# Substitutions in a minibinder against a DUF3861 protein

The starting design is a 64-residue, four-helix minibinder that lays its second helix against the helices of its target, a DUF3861 domain-containing protein from Alphaproteobacteria (possibly just one domain of it).

Target sequence: MPYRYRVSLEETDNGDTEKRRLVFDTVNHDDIFSVIDRIAAKSVLPADETAEFAVGLKLFGEIMLRHRGDPLFQELLGQVGAFIRKLKALEDRSPADAEA

Starting binder: GEVIEEVLEAFYEFYRENGDLEYMTFALIVYEVDEEFANSLSDEELWELYEEAKRKVLEKAAKQ

Here is the predicted structure of the unmutated complex.
Amino acid sequence: MPYRYRVSLEETDNGDTEKRRLVFDTVNHDDIFSVIDRIAAKSVLPADETAEFAVGLKLFGEIMLRHRGDPLFQELLGQVGAFIRKLKALEDRSPADAEA
Amino acid sequence: GEVIEEVLEAFYEFYRENGDLEYMTFALIVYEVDEEFANSLSDEELWELYEEAKRKVLEKAAKQ
């Protein structure tokens, strides 16, 4: 069953008193919060960039897969797949590095 | 058949190496194995295939 989210993008520090806001609903086949946790465990990014990366990846990925038959996205599927393999192959930052 | 078996093997190996059971990963594996087959599936069909694949991978891992 797909997961449903509401995403809010708000300007914060733009040097202006008016701040723009965009809100949209989205559906994802994966639990994005679980993905954030799994990427965090790898420590491949600074901690404050992990959620940004994970959310971006899953939102883009859902659209890419939904349109996988479109020539615009077809070549990209292979490249994203290769990237995901490399990302997931990185070792977790854990005591496991010390071997059991 | 043959395509599905290859997909299951690749997904199982990926899970063993990385602990990853995400739908996105599965979908990308299906595409990698056979683009034409991947494109022939509706979104609902791909999801159903994923749920069955995940079940089989977890069962196989539990026997290890």
């Amino acid at each position: 069953m797909p997961y449903r989210y509401r995403v809010s993008l708000e300007e914060t520090d733009n040097g202006d008193t008016e701040k723009r806001r965009l809100v949209f609903d989205t559906v994802n086949h994966d639990d994005i919060f679980s993905v954030i946790d799994r990427i965090a465990a790898k420590s491949v990014l600074p901690a404050d960039e992990t959620a940004e990366f994970a959310v971006g990846l899953k939102l883009f990925g859902e659209i890419m897969l939904r349109h996988r038959g479109d020539p615009l996205f077809q070549e990209l599927l292979g490249q994203v797949g290769a990237f995901i393999r490399k990302l997931k192959a990185l070792e977790d930052r854990s005591p496991a590095d010390a071997e059991a | 058949g043959e395509v599905i078996e290859e997909v299951l093997e690749a997904f199982y190996e990926f899970y063993r190496e990385n602990g990853d059971l995400e739908y996105m990963t599965f979908a990308l594996i299906v595409y990698e194995v056979d683009e034409e087959f991947a494109n022939s599936l509706s979104d609902e069909e791909l999801w159903e295939l994923y749920e069955e694949a995940k079940r089989k991978v977890l069962e196989k891992a539990a026997k290890q």

Every structure here is a computed model, and every outcome comes from a predicted interface score, with no affinity measured.

On helix 2, binder M24, A27, L28 and Y31 cover a largely nonpolar target surface that includes L57, G61, L65, L77 and G81. Binder D20, E22 and E32 form salt bridges with a basic edge made of target K58, R85 and K88. Farther along, the binder's backbone hydrogen-bonds to target R68, and binder W47 rests on target M1 and H29.

Each step is compared with the baseline, the best design so far. Substitutions are always in the binder.

## Step 1: E22R

Loop residue E22 forms salt bridges with target K58 and K88, although it lies close to the like-charged target D30. With arginine here, the modelled interface deteriorates sharply and no reliable pose emerges. Repulsion from the lysines probably outweighs any attraction to D30.

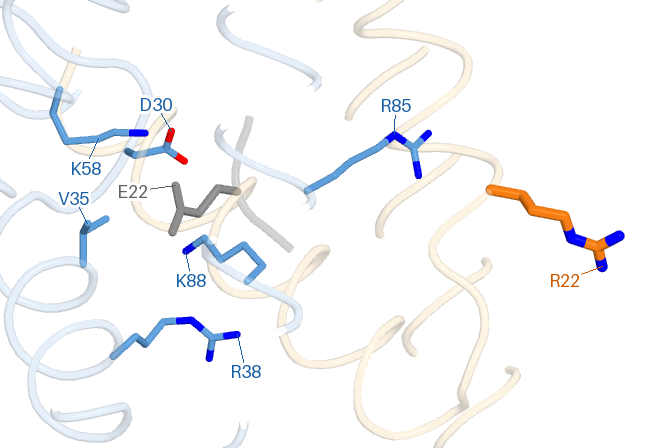
E22R overlaid on the baseline pose near target D30, K58 and K88, with the old side chain gray, the new one orange and target residues blue. In every panel, a dashed line is a polar contact in that particular model; the text counts only contacts that most of the models share.

## Step 2: E22A, Y23D and Y31K

Besides the lysine-pairing E22, this step replaces two helix 2 residues: Y23, against target H29 and L65, and Y31, against target L77 and G78. The variant is inferior by the score. A22 loses the salt bridges, and K31 only grazes target Q74. D23 pairs with target K58 but sits near the acidic D30 and E62. Any of these could contribute.

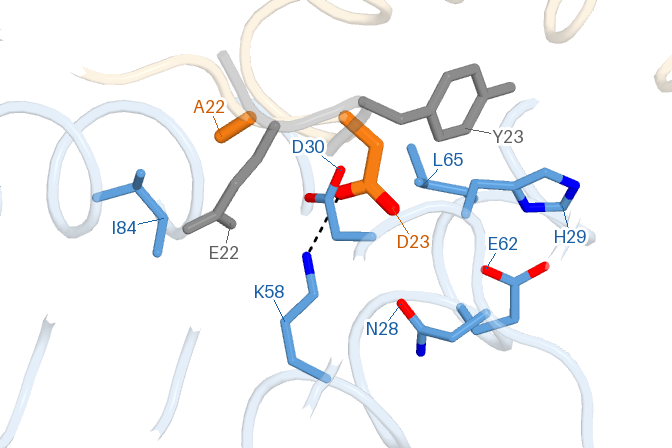
Y23D and E22A with target H29, D30, K58, E62 and L65.

## Step 3: M24F

M24 lies against target L57, K58, G61 and L65, its backbone hydrogen-bonded to target D30. Phenylalanine is predicted to be tolerated, with no clear gain. The ring reaches target M64 and I84 but leaves K58, while binder L28 shifts from target L77 to I84. These trades may cancel.

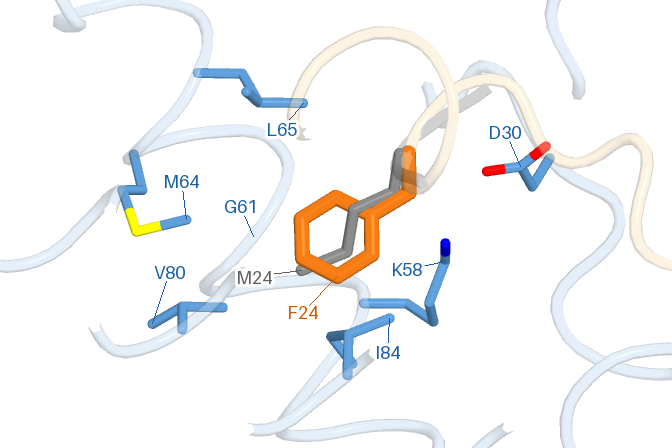
M24F among target G61, M64, L65 and I84.

## Step 4: E22A, I29M and L46F

E22 is replaced again, along with I29 on helix 2 and L46 on helix 4, which only brush target R85 and R68, respectively. The combination is expected to hurt. F46 now leans on R68, but binder A38 loses its backbone hydrogen bond there, and M29 adds little. The missing E22 salt bridges are a plausible cause, though not an isolated one.

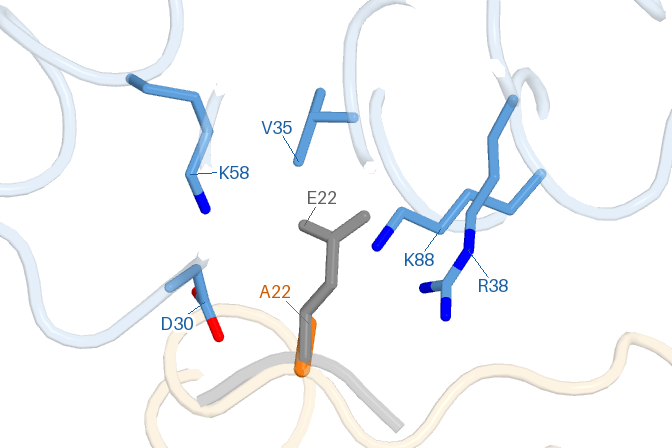
E22A near target D30, R38, K58 and K88.

## Step 5: N39K

On helix 3, N39 makes only glancing contact with target R68, G69 and Q74. Lysine is computed to be favorable, and this variant becomes the baseline. K39 lies against G69 and Q74 and hydrogen-bonds to Q74, while binder E22 gains contact with target R38. The longer side chain probably spans a gap that asparagine leaves open.

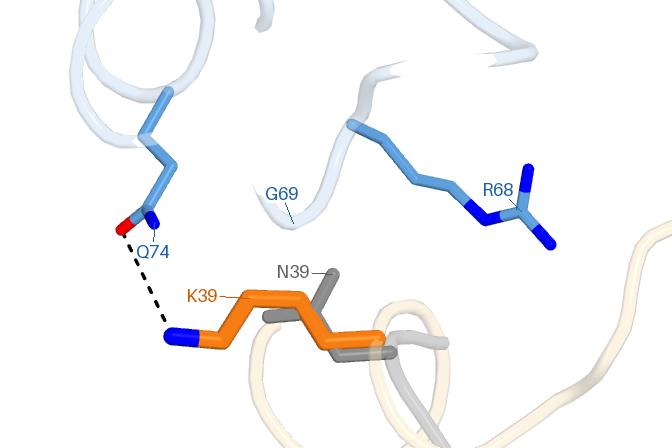
N39K beside target R68, G69 and Q74.

## Step 6: N18F

N18, on helix 1, rests against target K88. Phenylalanine leaves the score essentially level, and the baseline stays. The ring extends to target A89, but binder K39 loses hold of target Q74, perhaps offsetting the added packing.

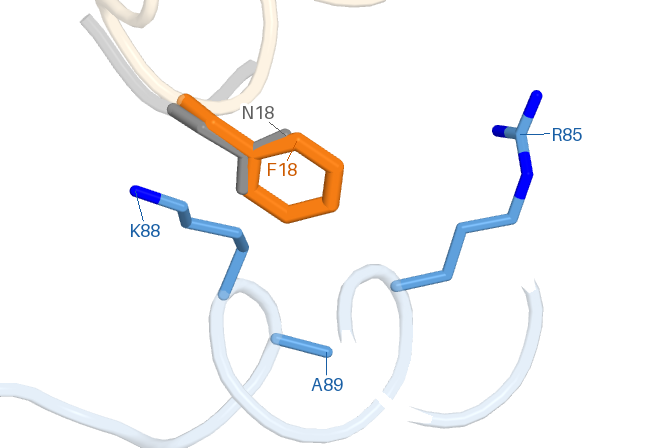
N18F with target R85, K88 and A89.

## Step 7: D20S

Loop residue D20 packs against target K88 and forms a salt bridge with it. Serine is predicted to be damaging. S20 touches target R38 instead, and binder F14 loses contact with target R85. As at position 22, this basic edge seems to favor a negative charge.

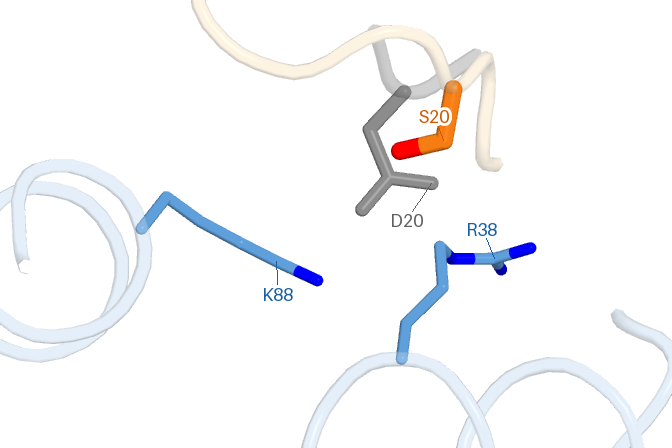
D20S near target R38 and K88.

## Step 8: M24L, T25D and W47E

M24 sits in the nonpolar patch, neighboring T25 skims target I84 and K88, and W47 on helix 4 covers target M1 and H29. Together the substitutions are computed to be neutral. L24 keeps most of the packing but loses target L57, D25 forms a salt bridge with K88, and E47 gives up M1 while hydrogen-bonding to H29. Gains may be masking losses.

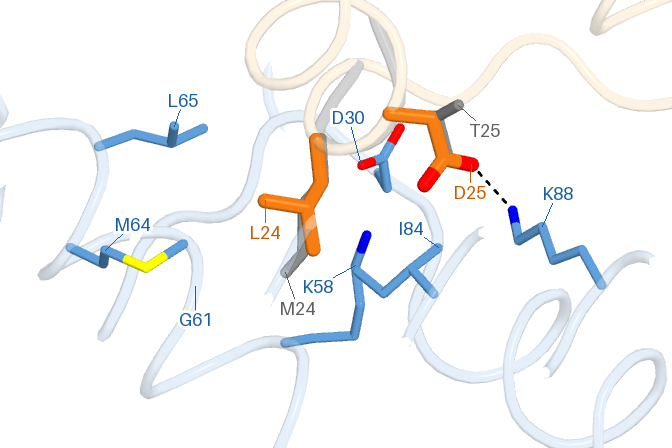
M24L and T25D with target K58, L65, I84 and K88.

## Step 9: T25W, L28Q and Y31H

T25 has little contact, whereas L28 packs against target L77, G81 and I84. Y31 touches target L77 and hydrogen-bonds to the backbone of target Q74. The modelled interface deteriorates badly. W25 hardly engages, Q28 trades its packing for a hydrogen bond to the L77 backbone, and H31 still packs but loses its hydrogen bond. Putting a polar glutamine on a nonpolar surface may be costly, but the three effects cannot be separated.

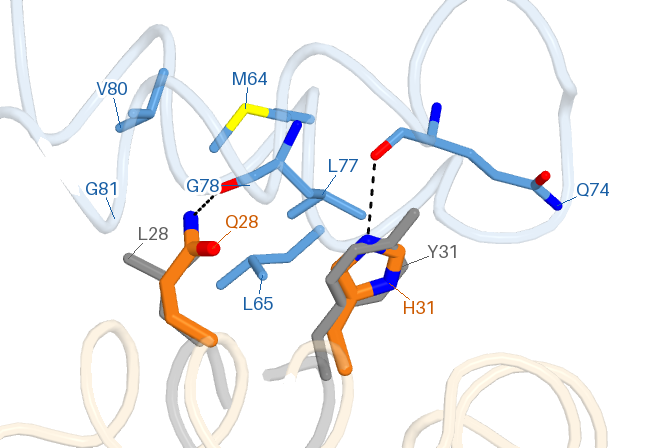
L28Q and Y31H facing target Q74, L77 and G81.

## Step 10: N18F, T25D and A38S

N18 touches target K88, T25 barely reaches it, and A38 on helix 3 bonds to target R68 through its backbone. This trio is superior by the score, and all three join N39K in the baseline. F18 spreads over target R85, K88 and A89, D25 pairs with K88, and the S38 hydroxyl adds a hydrogen bond to R68. Binder K39 lets go of target Q74.

Both flanks appear to gain complementary contacts. No one substitution can take the credit, particularly as N18F alone was neutral.

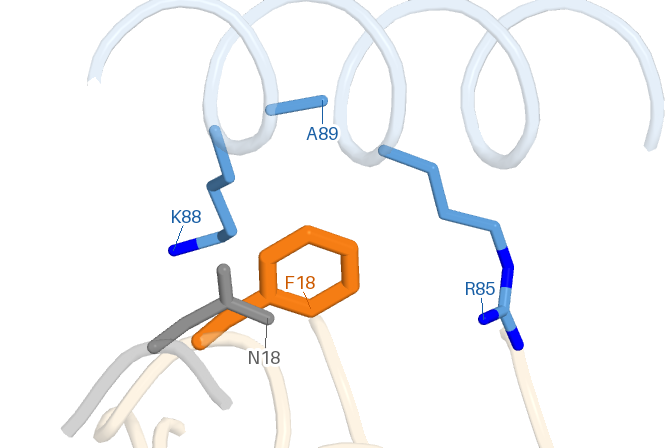
N18F against target R85, K88 and A89.

## Step 11: M24L

In the current baseline, M24 contacts target K58, G61 and L65. Leucine alone is predicted to be severely damaging, and the model cannot place the binder confidently. A branched side chain might fit less easily than flexible methionine, but leucine was accommodated in step 8, so shape is an incomplete explanation.

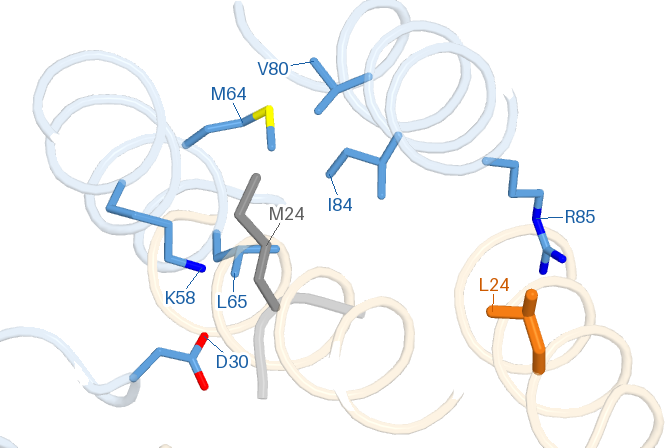
M24L overlaid on the baseline pose near target K58, M64, L65 and I84.

## Step 12: I4V, M24L and D43N

M24 is replaced along with I4, a helix 1 residue with no lasting target contact, and D43 on helix 4, which touches target R66 and pairs with target R68. The result is far inferior by the score, again without a dependable pose. M24L did this alone, so the other two need not be responsible.

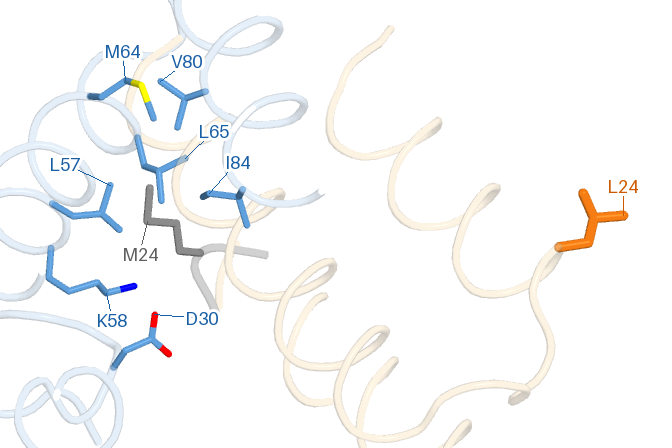
M24L overlaid on the baseline pose near target L57, K58 and L65.

## Step 13: S42E, L46T and Y50M

Loop residue S42 and helix 4 residue L46 graze target R68, while Y50, also on helix 4, grazes target D30. The set is predicted to be tolerated but is not kept. T46 hydrogen-bonds to R68, E42 stays marginal and M50 makes no steady contact. These peripheral positions seem to contribute little.

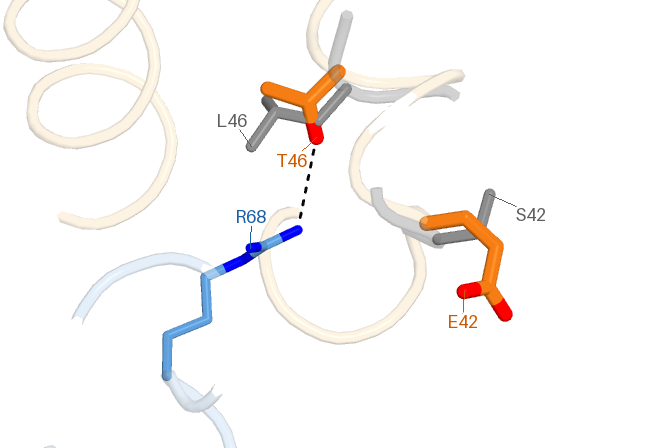
L46T and S42E beside target R68.

## Step 14: F14E, F18V and Y31H

On helix 1, F14 and F18 both lie against target R85 and K88, with F18 also reaching target A89. Y31 rests on target L77. Replacing all three is computed to be strongly unfavorable, and no convincing pose remains. Aromatic packing is presumably lost at both ends of the patch. Y31H also appeared in step 9, making it a suspect, though neither step isolates it.

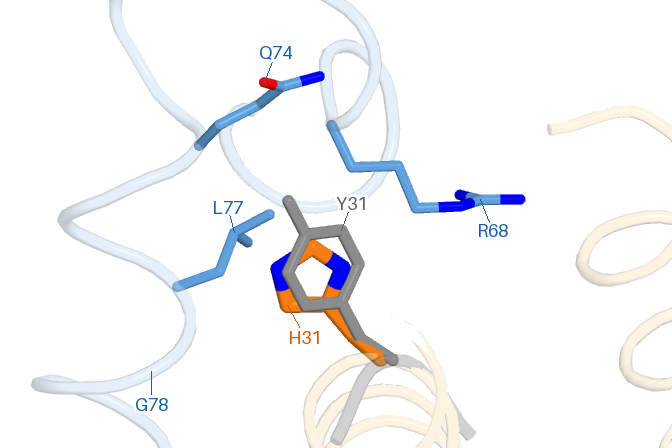
Y31H near target Q74, L77 and G78.

## Step 15: D43N

D43 touches target R66 and forms a salt bridge with target R68. With asparagine, the modelled interface is about as good as before, and the baseline stands. N43 hydrogen-bonds to R68 and the R66 backbone, which probably compensates for the lost charge.

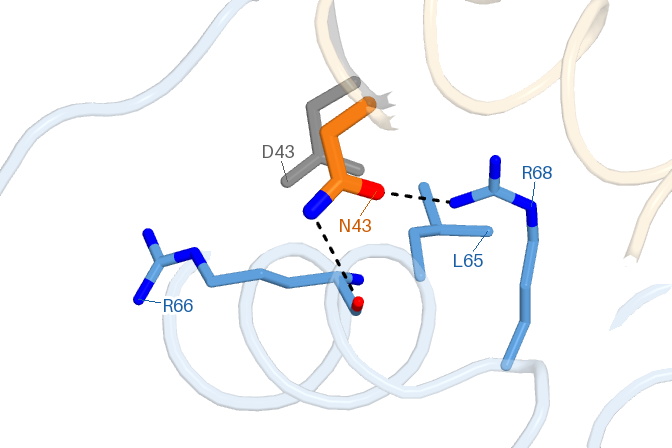
D43N with target L65, R66 and R68.

## Step 16: F14H, Y23H and D43E

F14 covers target R85 and K88, Y23 contacts target H29 and L65, and D43 pairs with target R68. The score hardly moves. H14 only brushes K88, and H23 loses L65 but keeps H29 and the backbone hydrogen bond to target D30. E43 pairs with target R66 instead, near the acidic E62. Enough contact apparently survives, but nothing is carried forward.

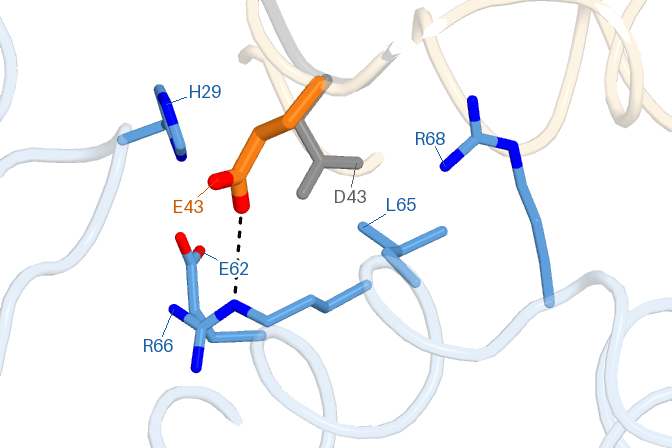
D43E among target H29, E62, R66 and R68.

## Step 17: F14H

This time F14, on target R85 and K88, changes alone. Histidine is expected neither to help nor to hurt. H14 scarcely touches K88, and binder F18 loses R85. The phenylalanine at 14 therefore looks dispensable, and the loss of its packing alone is unlikely to explain step 14.

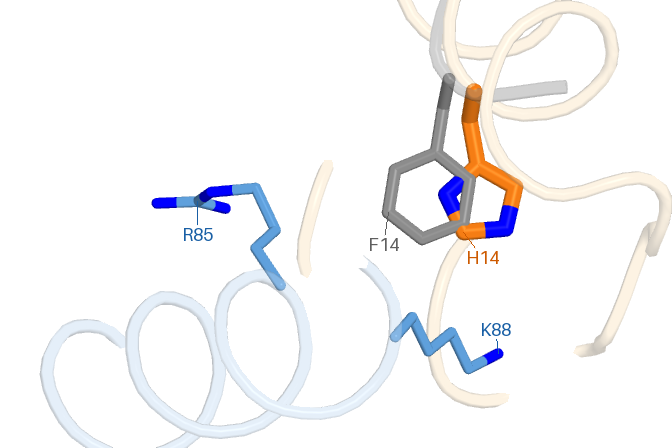
F14H beside target R85 and K88.

## Step 18: A27W

The small A27 on helix 2 sits against target L65. Tryptophan is computed to be unfavorable. It reaches target M64, L65 and L77, but binder M24 and L28 both lose L65. The bulky ring probably displaces its neighbors, showing how a residue can gain contacts at the expense of the whole interface.

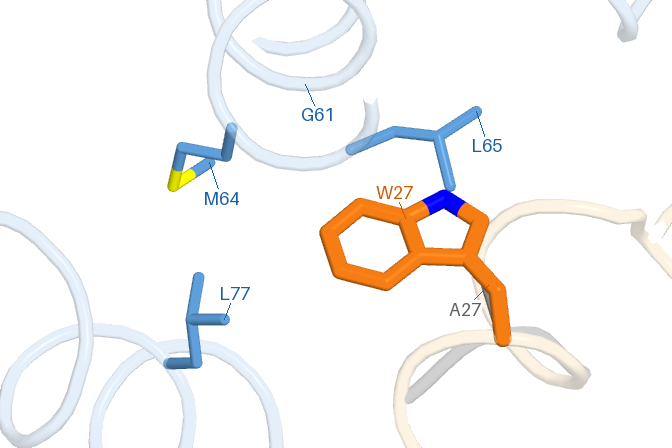
W27 of the A27W variant with target G61, M64, L65 and L77.

## Step 19: G1S, M24L and E35P

The terminal G1 has no steady target contact, M24 lies on target K58, G61 and L65, and E35 on helix 3 brushes target Q74. The variant is predicted to be tolerated, without displacing the baseline. L24 packs against target K58, L65 and I84, while S1 and P35 stay clear of the target. The contacts do not explain why leucine is accommodated here but not in steps 11 and 12.

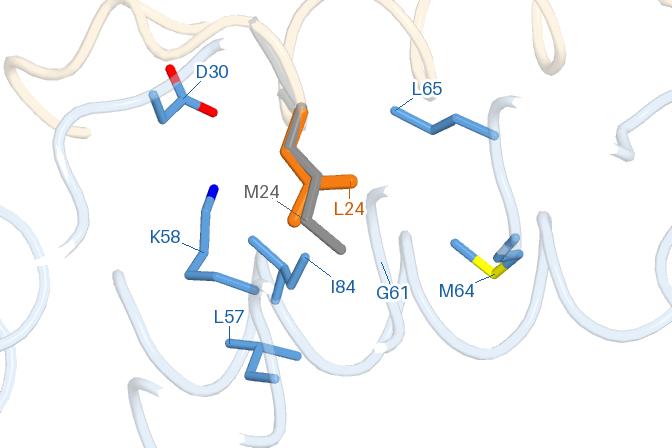
M24L among target K58, G61, L65 and I84.

## The best design

The best design comes from step 10 and carries N18F, T25D, A38S and N39K. It is far superior to the start by the score, and its interface is predicted with confidence.

Final binder: GEVIEEVLEAFYEFYREFGDLEYMDFALIVYEVDEEFSKSLSDEELWELYEEAKRKVLEKAAKQ

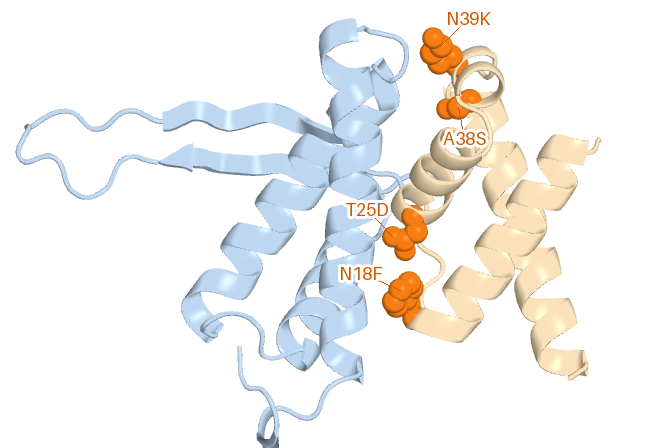
The final complex, with the target pale blue, the binder pale orange and side chains that differ from the start as orange spheres.

## What this target wants

The predictions favor a nonpolar helix 2 face over target G61, L65, L77 and G81. Methionine or phenylalanine suits binder position 24, where leucine is erratic, and position 27 does better with alanine than with tryptophan. Binder L28 and Y31 are worth keeping, although the evidence against polar replacements comes only from combined substitutions.

Along the basic edge of target R38, K58, R85 and K88, the models favor acidic side chains at binder positions 20 and 22. Removing the charge at 20 or reversing it at 22 is expected to hurt. The best design adds binder D25 and F18 on this side, though neither shows a benefit alone.

Around target R68, G69 and Q74, the predictions favor lysine at binder position 39, the only substitution computed to help by itself. They also accept side chains able to hydrogen-bond: serine at 38, and aspartate or asparagine at 43. Overall, they favor adding polar contacts at the rim while avoiding crowding the center or stripping several aromatic residues at once.